This thread is about a 93-residue minibinder against a reverse transcriptase-like protein from Planococcaceae; the sequence shown may be one domain of it.

Target: MIQLFTDGASSGSPGTSGIGLFLKGEGHLIHISEPIADTNNHEAEFIALIRGLEEARALGTDFVLAHTDSKTVADAVQAKRTSNRTFQPYVQRLLTLIGTFDQCYVRWIPRKENRAADTLARRAIRTNETFRRSQ

Starting binder: MSAREREIRERARREVFIVLGDFINAVQDGDPDAEENAGEALREIVEKGHAAITEELLSRANRKSRSPGDRRTLRLLIRVFRRVAREVEEEAQ

A model of the two together, with the target as the first chain:
Amino acid sequence: MIQLFTDGASSGSPGTSGIGLFLKGEGHLIHISEPIADTNNHEAEFIALIRGLEEARALGTDFVLAHTDSKTVADAVQAKRTSNRTFQPYVQRLLTLIGTFDQCYVRWIPRKENRAADTLARRAIRTNETFRRSQ
Amino acid sequence: MSAREREIRERARREVFIVLGDFINAVQDGDPDAEENAGEALREIVEKGHAAITEELLSRANRKSRSPGDRRTLRLLIRVFRRVAREVEEEAQ
């Protein structure tokens, strides 16, 4: 099982934006801080989960438990739909990615339980540089 | 209704997967209550009638695990599950 933690952050609507990805399990310990195109907090959270699942896919794992502190993202994935036209392409991409794993579930967690991903997302905004550390 | 039954089974799989993730984290953190907390969570799932789903998912996860440490943790959780399932079965007499 890979456990994935994601956070998206934006300094406005739109504003300078970044994502934080933390992946652990199956002998992996991966931290990614990545700037993204200017967007808002909600879209940044969707992008963070998409990028996190892409990174998990690249590891070749069969089993993923993904964690987000965005209720908007978690609810849309669990419902497998959204009425928000802006979010529909993100939800469609997420459902496609989730379907490539044997088992993949997305879980909501409180922000205080997502500090590693939050730190990485804020780092991306502050530095405007991609950072990756793997163990 | 078949669609509703699929939703119930999918929710049960999600619950088991969360227990597995929380157990892995608790074992890594050296939590002395890791087995007890996992047993309580698994008992609720088994009492809802999802023992077969739990066994299938945990066994598949163990078969596909690529890390010896992850396999040891999964085997421990499988032992906890089997104990809980037996206890629930005996109480239903």
């Amino acid at each position: 099982m890979i456990q994935l933690f994601t956070d998206g952050a934006s300094s406005g609507s739109p504003g300078t934006s970044g994502i934080g990805l933390f992946l652990k399990g199956e002998g992996h310990l991966i931290h990614i801080s990545e700037p993204i195109a200017d967007t808002n907090n909600h879209e940044a959270e969707f992008i963070a989960l998409i990028r996190g699942l892409e990174e998990a896919r690249a590891l070749g794992t069969d089993f993923v438990l993904a964690h987000t502190d965005s209720k908007t993202v978690a609810d849309a994935v669990q419902a497998k739909r959204t009425s928000n036209r802006t979010f529909q392409p993100y939800v469609q991409r997420l459902l496609t990615l989730i379907g490539t794993f044997d088992q993949c579930y997305v879980r909501w967690i409180p922000r205080k339980e997502n500090r590693a991903a939050d730190t990485l997302a804020r780092r991306a905004i502050r530095t405007n540089e991609t950072f990756r550390r793997s163990q | 209704m078949s669609a509703r039954e699929r939703e119930i089974r999918e929710r049960a799989r999600r619950e088991v997967f969360i227990v597995l993730g929380d157990f892995i984290n608790a074992v890594q953190d050296g939590d002395p209550d890791a087995e007890e907390n996992a047993g309580e969570a698994l008992r609720e799932i088994v009492e809802k009638g999802h023992a077969a789903i739990t066994e299938e998912l945990l066994s598949r996860a163990n078969r596909k695990s690529r890390s010896p440490g992850d396999r040891r943790t999964l085997r421990l959780l499988i032992r906890v599950f089997r104990r809980v399932a037996r206890e629930v079965e005996e109480e239903a007499q």

All the structures and binding effects below are computed, not measured, and any of them could be wrong.

The target site is mostly strand residues: Gln3, Lys24, Phe63, Val64, Leu65, Gln103, Tyr105, Val106 and Arg107. Loop residues Met1, Glu26, Gly27, Asp62 and Asp102 edge it, and Gln78 comes from a helix. So there is a greasy, aromatic middle with charges around it.

The binder's helix 1 covers the middle. Its Phe17 touches Met1, Phe63, Val64, Leu65, Gln103 and Tyr105, while Ile18 lies against Arg107 and Asp22 forms a salt bridge with Arg107. On helix 3, Arg60 and Lys64 both touch Phe63 and pair with Asp102. The loop after helix 3 and the start of helix 4 reach Glu26 and Gly60 of the target.

Each mutant below is compared with the best design so far.

### Mutant 1: Glu44Pro, Arg60His, Lys64Tyr

In silico, Glu44Pro, Arg60His and Lys64Tyr together should lower affinity for the target, so the starting binder remains the best design so far. Arg60 and Lys64, on helix 3, each give up a salt bridge with the target's Asp102. His60 has no steady contact, and Tyr64 keeps only Phe63. Losing positive charge beside an acidic residue is a likely reason. Glu44, on helix 2, touches nothing before or after, and the three effects can't be separated.

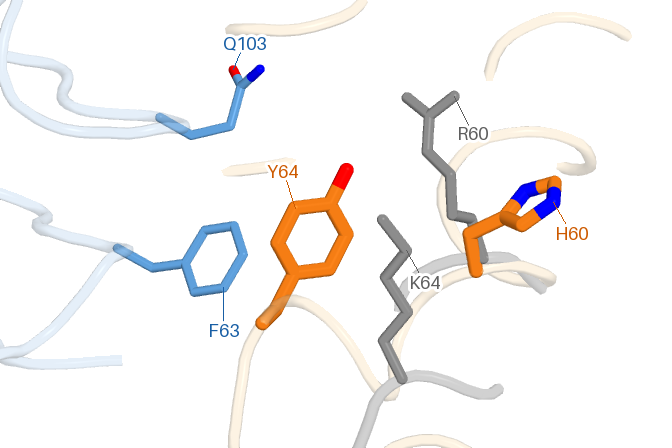
Arg60His and Lys64Tyr near the target's Phe63 and Gln103, with the old binder laid onto the new pose; old side chains are gray, new ones orange and target residues blue. Here and below, any dashes link polar atoms that lie close in one sampled model; a bond that most other predictions lack is treated as absent in the text.

### Mutant 2: Arg13Ile, Phe17Ala, Ile18Val

In the model of the Arg13Ile, Phe17Ala, Ile18Val mutant, recognition of the target is poorer, and none of the three is kept. All sit on helix 1. Phe17 spans six target residues; Ala17 reaches only Phe63, probably because so small a side chain can't cover the greasy middle. Val18 still touches Arg107, and Ile13 gains Tyr105. Glu10 loses its contacts with Tyr105. The drop belongs to the set, not provably to Phe17Ala.

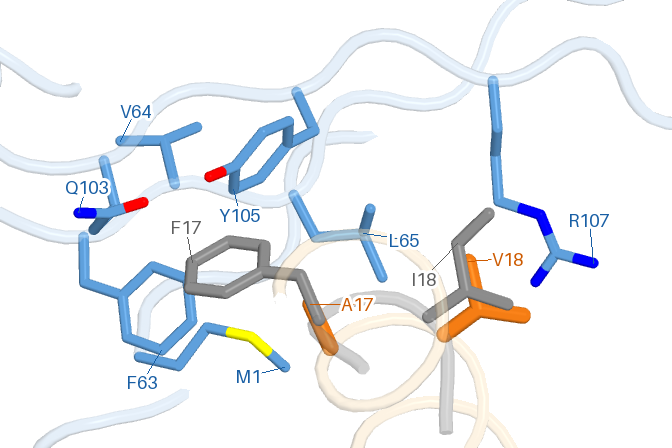
Phe17Ala and Ile18Val, with the target's Met1, Phe63, Val64, Leu65, Gln103, Tyr105 and Arg107.

### Mutant 3: Lys64Arg

Probably, Lys64Arg leaves the binder binding the target just as tightly. The replacement is not carried forward. Lys64 touches the target's Asp62 and Phe63 and pairs with Asp102. Arg64 does all of that and adds a salt bridge with Asp62. The likely reading is that the positive charge is what matters here, and both side chains carry it; the extra salt bridge brings no predicted gain.

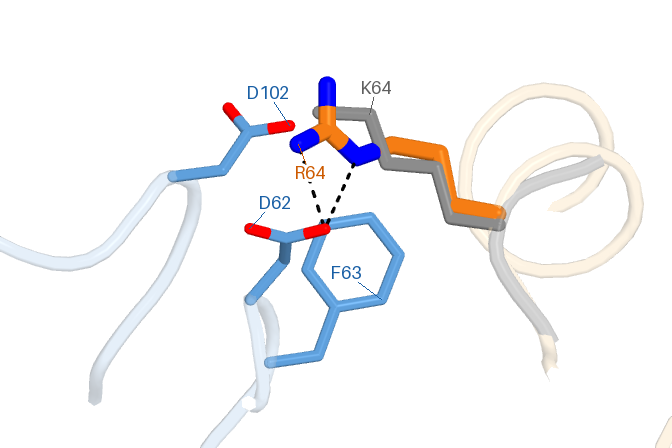
Lys64Arg beside the target's Asp62, Phe63 and Asp102.

### Mutant 4: Ile18Leu, Lys64Leu, Arg66Leu

Ile18Leu, Lys64Leu and Arg66Leu are likely, relative to the best design so far, to be detrimental to binding the target, and all three are dropped. Leu18 gains Leu65 while keeping Arg107. Leu64 still touches Asp62 and Phe63 but has no salt bridge with Asp102. In the loop, Arg66 loses its hydrogen bond to the backbone of the target's Gly60. Two positive charges vanish near acidic residues, which may outweigh the extra greasy contact, though the replacements aren't tested apart.

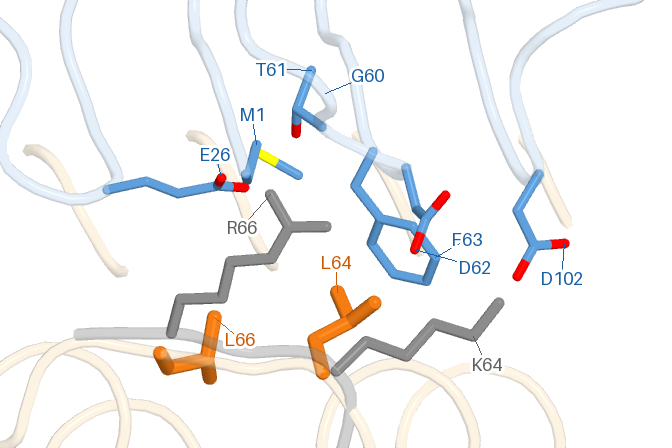
Lys64Leu and Arg66Leu, with the target's Met1, Glu26, Gly60, Thr61, Asp62, Phe63 and Asp102.

### Mutant 5: Ile18Tyr

The Ile18Tyr mutant's affinity for the target is estimated to be higher than that of the best design so far, so Tyr18 is carried forward. Ile18 touches only Arg107. Tyr18 keeps that contact, adds Leu65, and its side chain hydrogen-bonds to the backbone of Val106. Nearby, the binder's Arg14 also picks up Gln78. A larger aromatic side chain with a polar hydroxyl plausibly suits a spot that offers both greasy surface and exposed backbone.

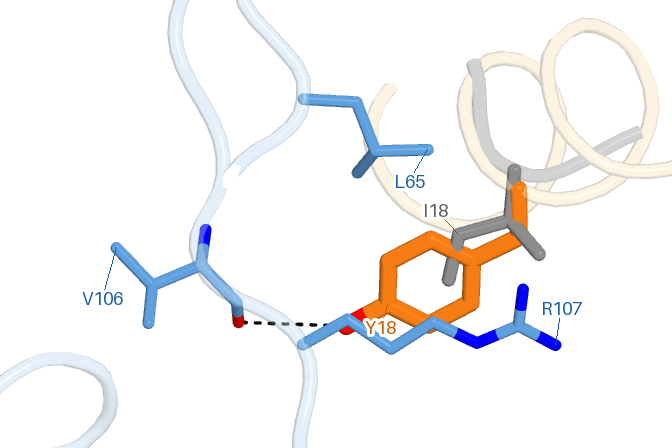
Ile18Tyr with the target's Leu65, Val106 and Arg107.

### Mutant 6: Tyr18Asn

In silico, Tyr18Asn should lower affinity for the target, and Tyr18 stays. Asn18 keeps only the contact with Arg107; the one with Leu65 and the hydrogen bond to the Val106 backbone both go. Asparagine is polar, but it is smaller than tyrosine and has no aromatic ring, which probably leaves this patch undercovered.

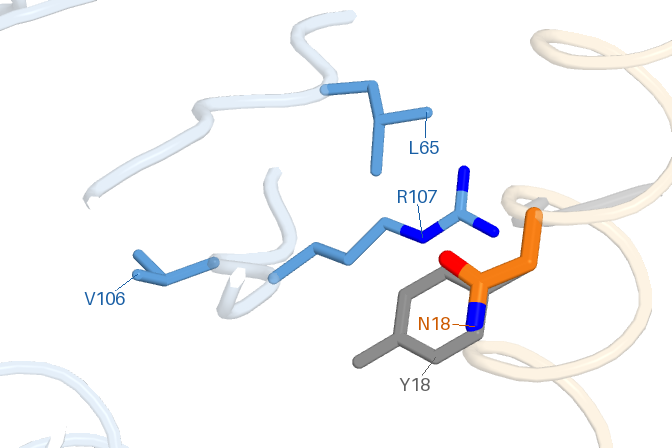
Tyr18Asn with the target's Leu65, Val106 and Arg107.

### Mutant 7: Val19Ile, Leu57Phe, Arg60His

In the model of the Val19Ile, Leu57Phe, Arg60His mutant, recognition of the target is better, and all three replacements are carried forward. On helix 3, Phe57 keeps Gln103 but loses the contact Leu57 had with Phe63. His60 swaps Arg60's salt bridge with Asp102 for a hydrogen bond to the same residue. Residue 19 has no steady target contact either way. Elsewhere, Ile24 gains Met1 and Asp70 gains a hydrogen bond to the Met1 backbone, while Glu10, Asn25 and Ala61 each lose a contact. This mixed ledger doesn't explain the gain, and no single replacement can claim it.

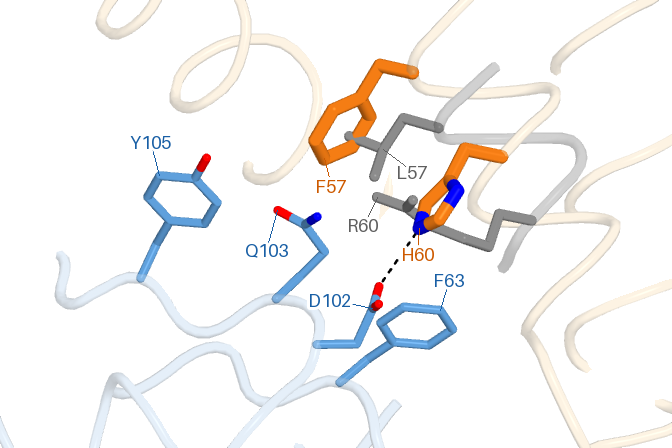
Arg60His and Leu57Phe, with the target's Phe63, Asp102, Gln103 and Tyr105.

### Mutant 8: Arg13Phe

Probably, Arg13Phe leaves the binder binding the target less tightly, so Arg13 stays. On helix 1, residue 13 only grazes the target's Tyr105, as arginine or as phenylalanine. Around it, Glu10 loses its hydrogen bond to Tyr105 and Lys64 its contact with Asp102, while Ser67 gains Glu26. The aromatic ring finds no real partner here, and the contacts don't clearly account for the drop.

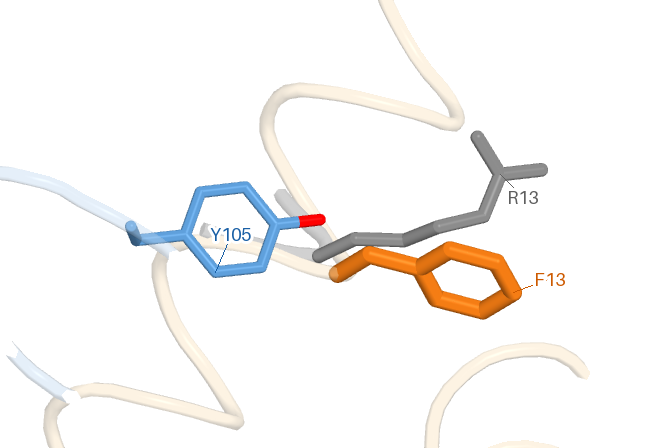
Arg13Phe near the target's Tyr105.

### Mutant 9: Arg14Tyr, Phe57Val, Arg66Tyr

Arg14Tyr, Phe57Val and Arg66Tyr are likely, relative to the best design so far, to be strongly detrimental to binding the target, and none is kept. Tyr14 holds Tyr105 but loses Gln78. Val57 has no steady contact where Phe57 meets Gln103, perhaps because it is too small to reach. Tyr66 trades a salt bridge with Asp62 for contact with Phe63. Tyr18 and His60 also lose their hydrogen bonds to the target. The damage is shared among three replacements and can't be assigned.

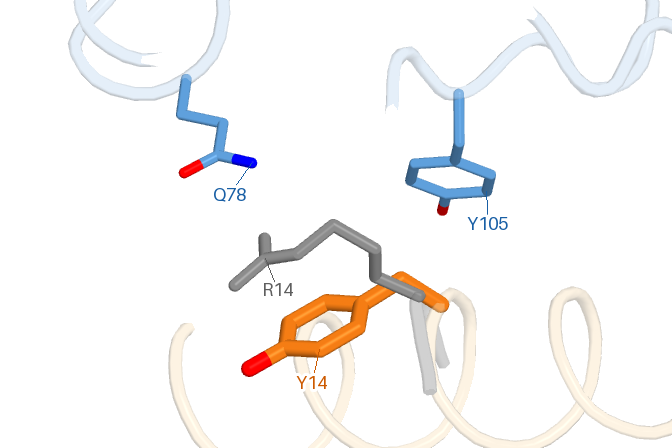
Arg14Tyr with the target's Gln78 and Tyr105.

### Mutant 10: Arg14Tyr, Phe17Met, Lys64His

The Arg14Tyr, Phe17Met, Lys64His mutant's affinity for the target is estimated to be far lower than that of the best design so far, which stays unchanged. The prediction doesn't settle on a trustworthy bound arrangement, so there are no new contacts to interpret. Before the change, Arg14 touches Gln78 and Tyr105, Phe17 covers the greasy middle, and Lys64 touches Phe63 and Asp102. Which replacement does the harm is unknown.

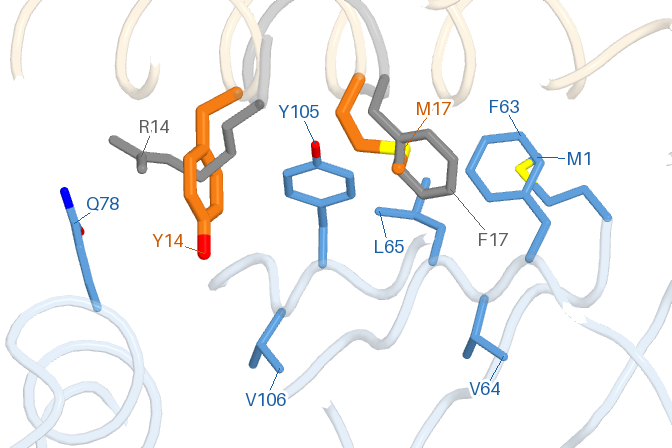
Phe17Met and Arg14Tyr, with the target's Met1, Phe63, Val64, Leu65, Gln78, Tyr105 and Val106.

### Mutant 11: Phe17Met, Ser65Met, Ser67Tyr

In silico, Phe17Met, Ser65Met and Ser67Tyr together should raise affinity for the target, and all three are carried forward. Met17 touches the same six residues as Phe17. In the loop, Met65 settles against Phe63 and Tyr67 against Glu26, where the two serines make only marginal contact. Larger side chains covering more of the target are a plausible reason. Phe57 also gains Tyr105 and Ala61 gains Phe63, while Glu10 loses its hydrogen bond to Tyr105. The gain belongs to the trio.

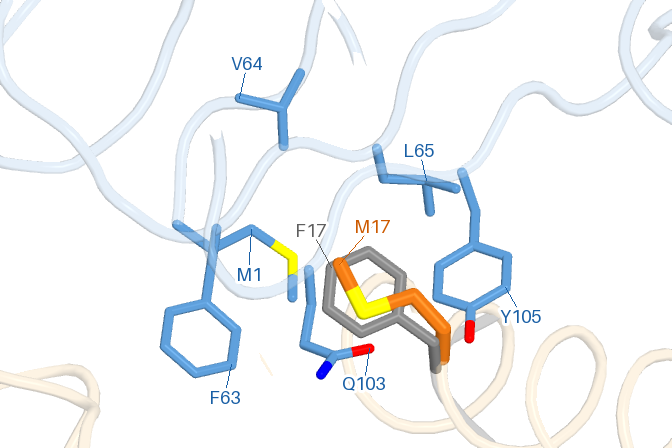
Phe17Met with the target's Met1, Phe63, Val64, Leu65, Gln103 and Tyr105.

### Mutant 12: Met17Arg

In the model of the Met17Arg mutant, recognition of the target is much poorer, and Met17 stays. Met17 touches Met1, Phe63, Val64, Leu65, Gln103 and Tyr105. With Arg17 the predicted binding arrangement is no longer reliable, so its contacts can't be read. A positive charge placed in a mostly greasy pocket is the likely problem.

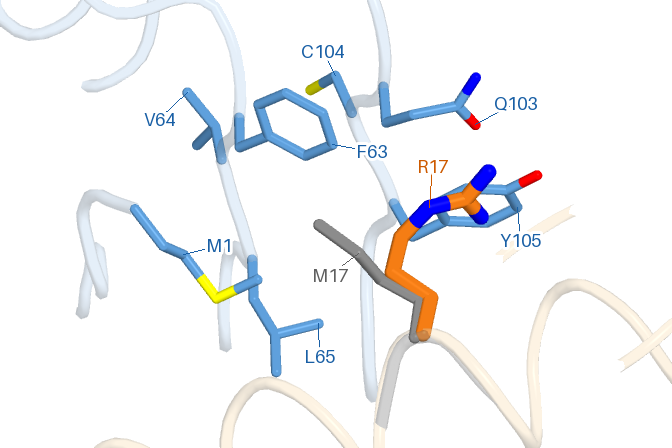
Met17Arg laid onto the earlier design's pose, with the target's Met1, Phe63, Val64, Leu65, Gln103, Cys104 and Tyr105.

### Mutant 13: Lys64Pro

Probably, Lys64Pro leaves the binder binding the target much less tightly, so Lys64 stays. Pro64 still touches Phe63 but loses Asp102. Met17 also loses Gln103, and His60 loses its contact with Asp102. Proline removes the positive charge and is also a poor fit within a helix; either could contribute.

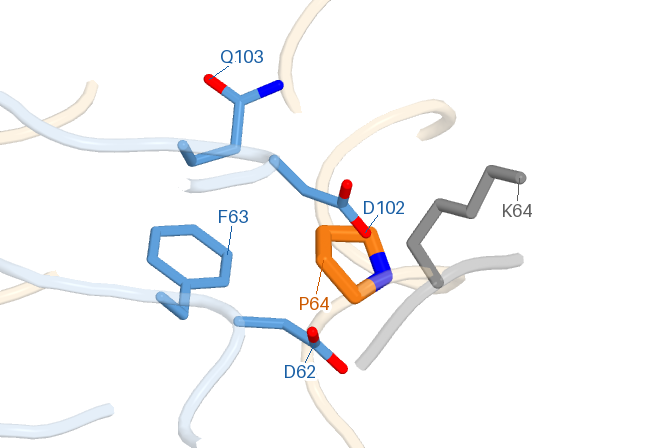
Lys64Pro with the target's Asp62, Phe63, Asp102 and Gln103.

### Mutant 14: Arg13Lys, Leu20Ile, Asp70Arg

Arg13Lys, Leu20Ile and Asp70Arg are likely, relative to the best design so far, to be detrimental to binding the target, and none is kept. Lys13 is as marginal as Arg13, and Ile20 still touches Met1. Asp70, at helix 4, gives up its hydrogen bond to the Met1 backbone, and Arg70 finds no steady contact. Asp70 sits near the target's Glu26, a like charge, yet reversing it brings no salt bridge. The lost hydrogen bond may matter, but the three changes come together.

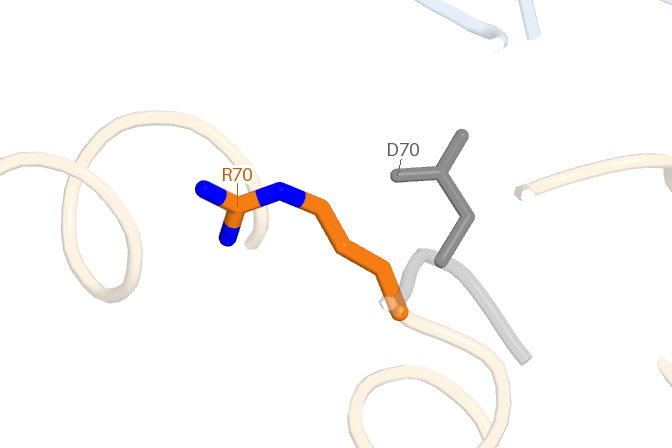
Asp70Arg, with the old binder laid onto the new pose; no target residue is close enough to be drawn.

### Mutant 15: Ile24Gln, Phe57Ile, Tyr67Pro

The Ile24Gln, Phe57Ile, Tyr67Pro mutant's affinity for the target is estimated to be far lower than that of the best design so far, and all three are dropped. Gln24 still touches Met1 and Pro67 still touches Glu26. Ile57, however, has no steady contact where Phe57 meets Gln103 and Tyr105, possibly because it lacks the aromatic ring's reach. Met17 also loses Val64 and Leu65. Glu10 and Asn25 gain contacts that don't rescue the prediction, and the blame stays shared.

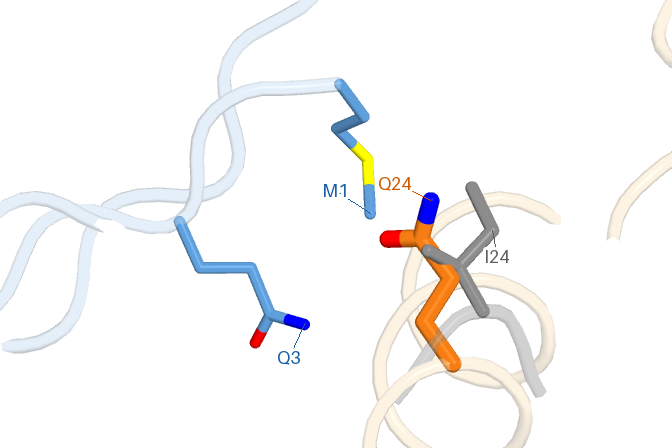
Ile24Gln with the target's Met1 and Gln3.

### Mutant 16: Lys64Ile

In silico, Lys64Ile should strongly lower affinity for the target, and Lys64 stays. Ile64 touches Met1 and Phe63 and gains a backbone-to-backbone hydrogen bond with Met1, but loses Asp102. Tyr18 loses its hydrogen bond to the Val106 backbone, and Leu20 loses Met1. A greasy side chain can't replace the lysine's charge near Asp102, which probably contributes.

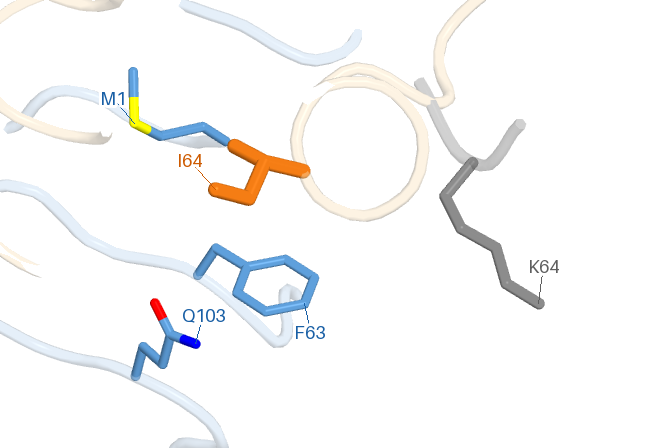
Lys64Ile, with the old binder laid onto the new pose and the target's Met1, Phe63 and Gln103.

### Where it ends up

The overall best is the mutant 11 design, which carries Phe17Met, Ile18Tyr, Val19Ile, Leu57Phe, Arg60His, Ser65Met and Ser67Tyr. Its predicted affinity is far higher than the starting binder's.

Final binder: MSAREREIRERARREVMYILGDFINAVQDGDPDAEENAGEALREIVEKGHAAITEEFLSHANRKMRYPGDRRTLRLLIRVFRRVAREVEEEAQ

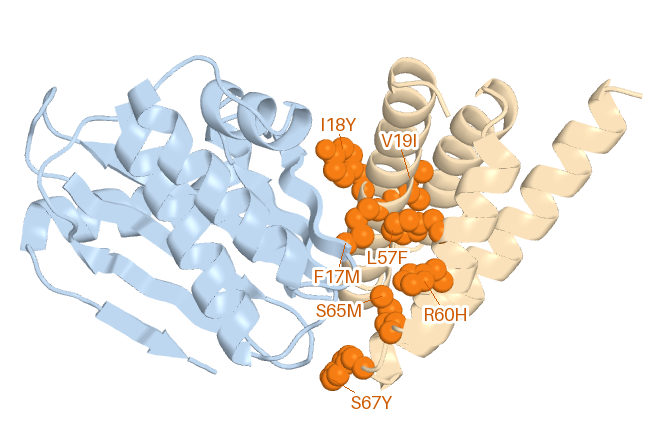
The whole final complex, target pale blue and binder pale orange, with side chains that differ from the start as orange spheres.

### What this target wants from a binder

The predictions favor a large, uncharged, greasy side chain at position 17, over Met1, Phe63, Val64, Leu65, Gln103 and Tyr105. Phenylalanine and methionine both appear in good designs; arginine is strongly disfavored, and alanine fails in company.

Position 18 has the clearest single-replacement evidence: tyrosine beats both isoleucine and asparagine, touching Leu65 and Arg107 and hydrogen-bonding to the Val106 backbone.

Position 64 wants a positive charge near Asp102. Lysine and arginine come out about equal, while proline and isoleucine alone are heavily penalized. Tyrosine, leucine and histidine also sit in losing sets.

Other lessons are more tentative. Phenylalanine at 57 belongs to a winning set, and valine and isoleucine there to badly losing ones. Histidine at 60 appears in one losing set and one winning set, so it depends on its company or is simply tolerated. Met65 and Tyr67 look useful against Phe63 and Glu26, but they arrive together with Met17. Keeping Arg14 and Asp70 is the safer choice, since their replacements appear only in losing sets. Arg13 is also best left alone, although its contacts don't show why.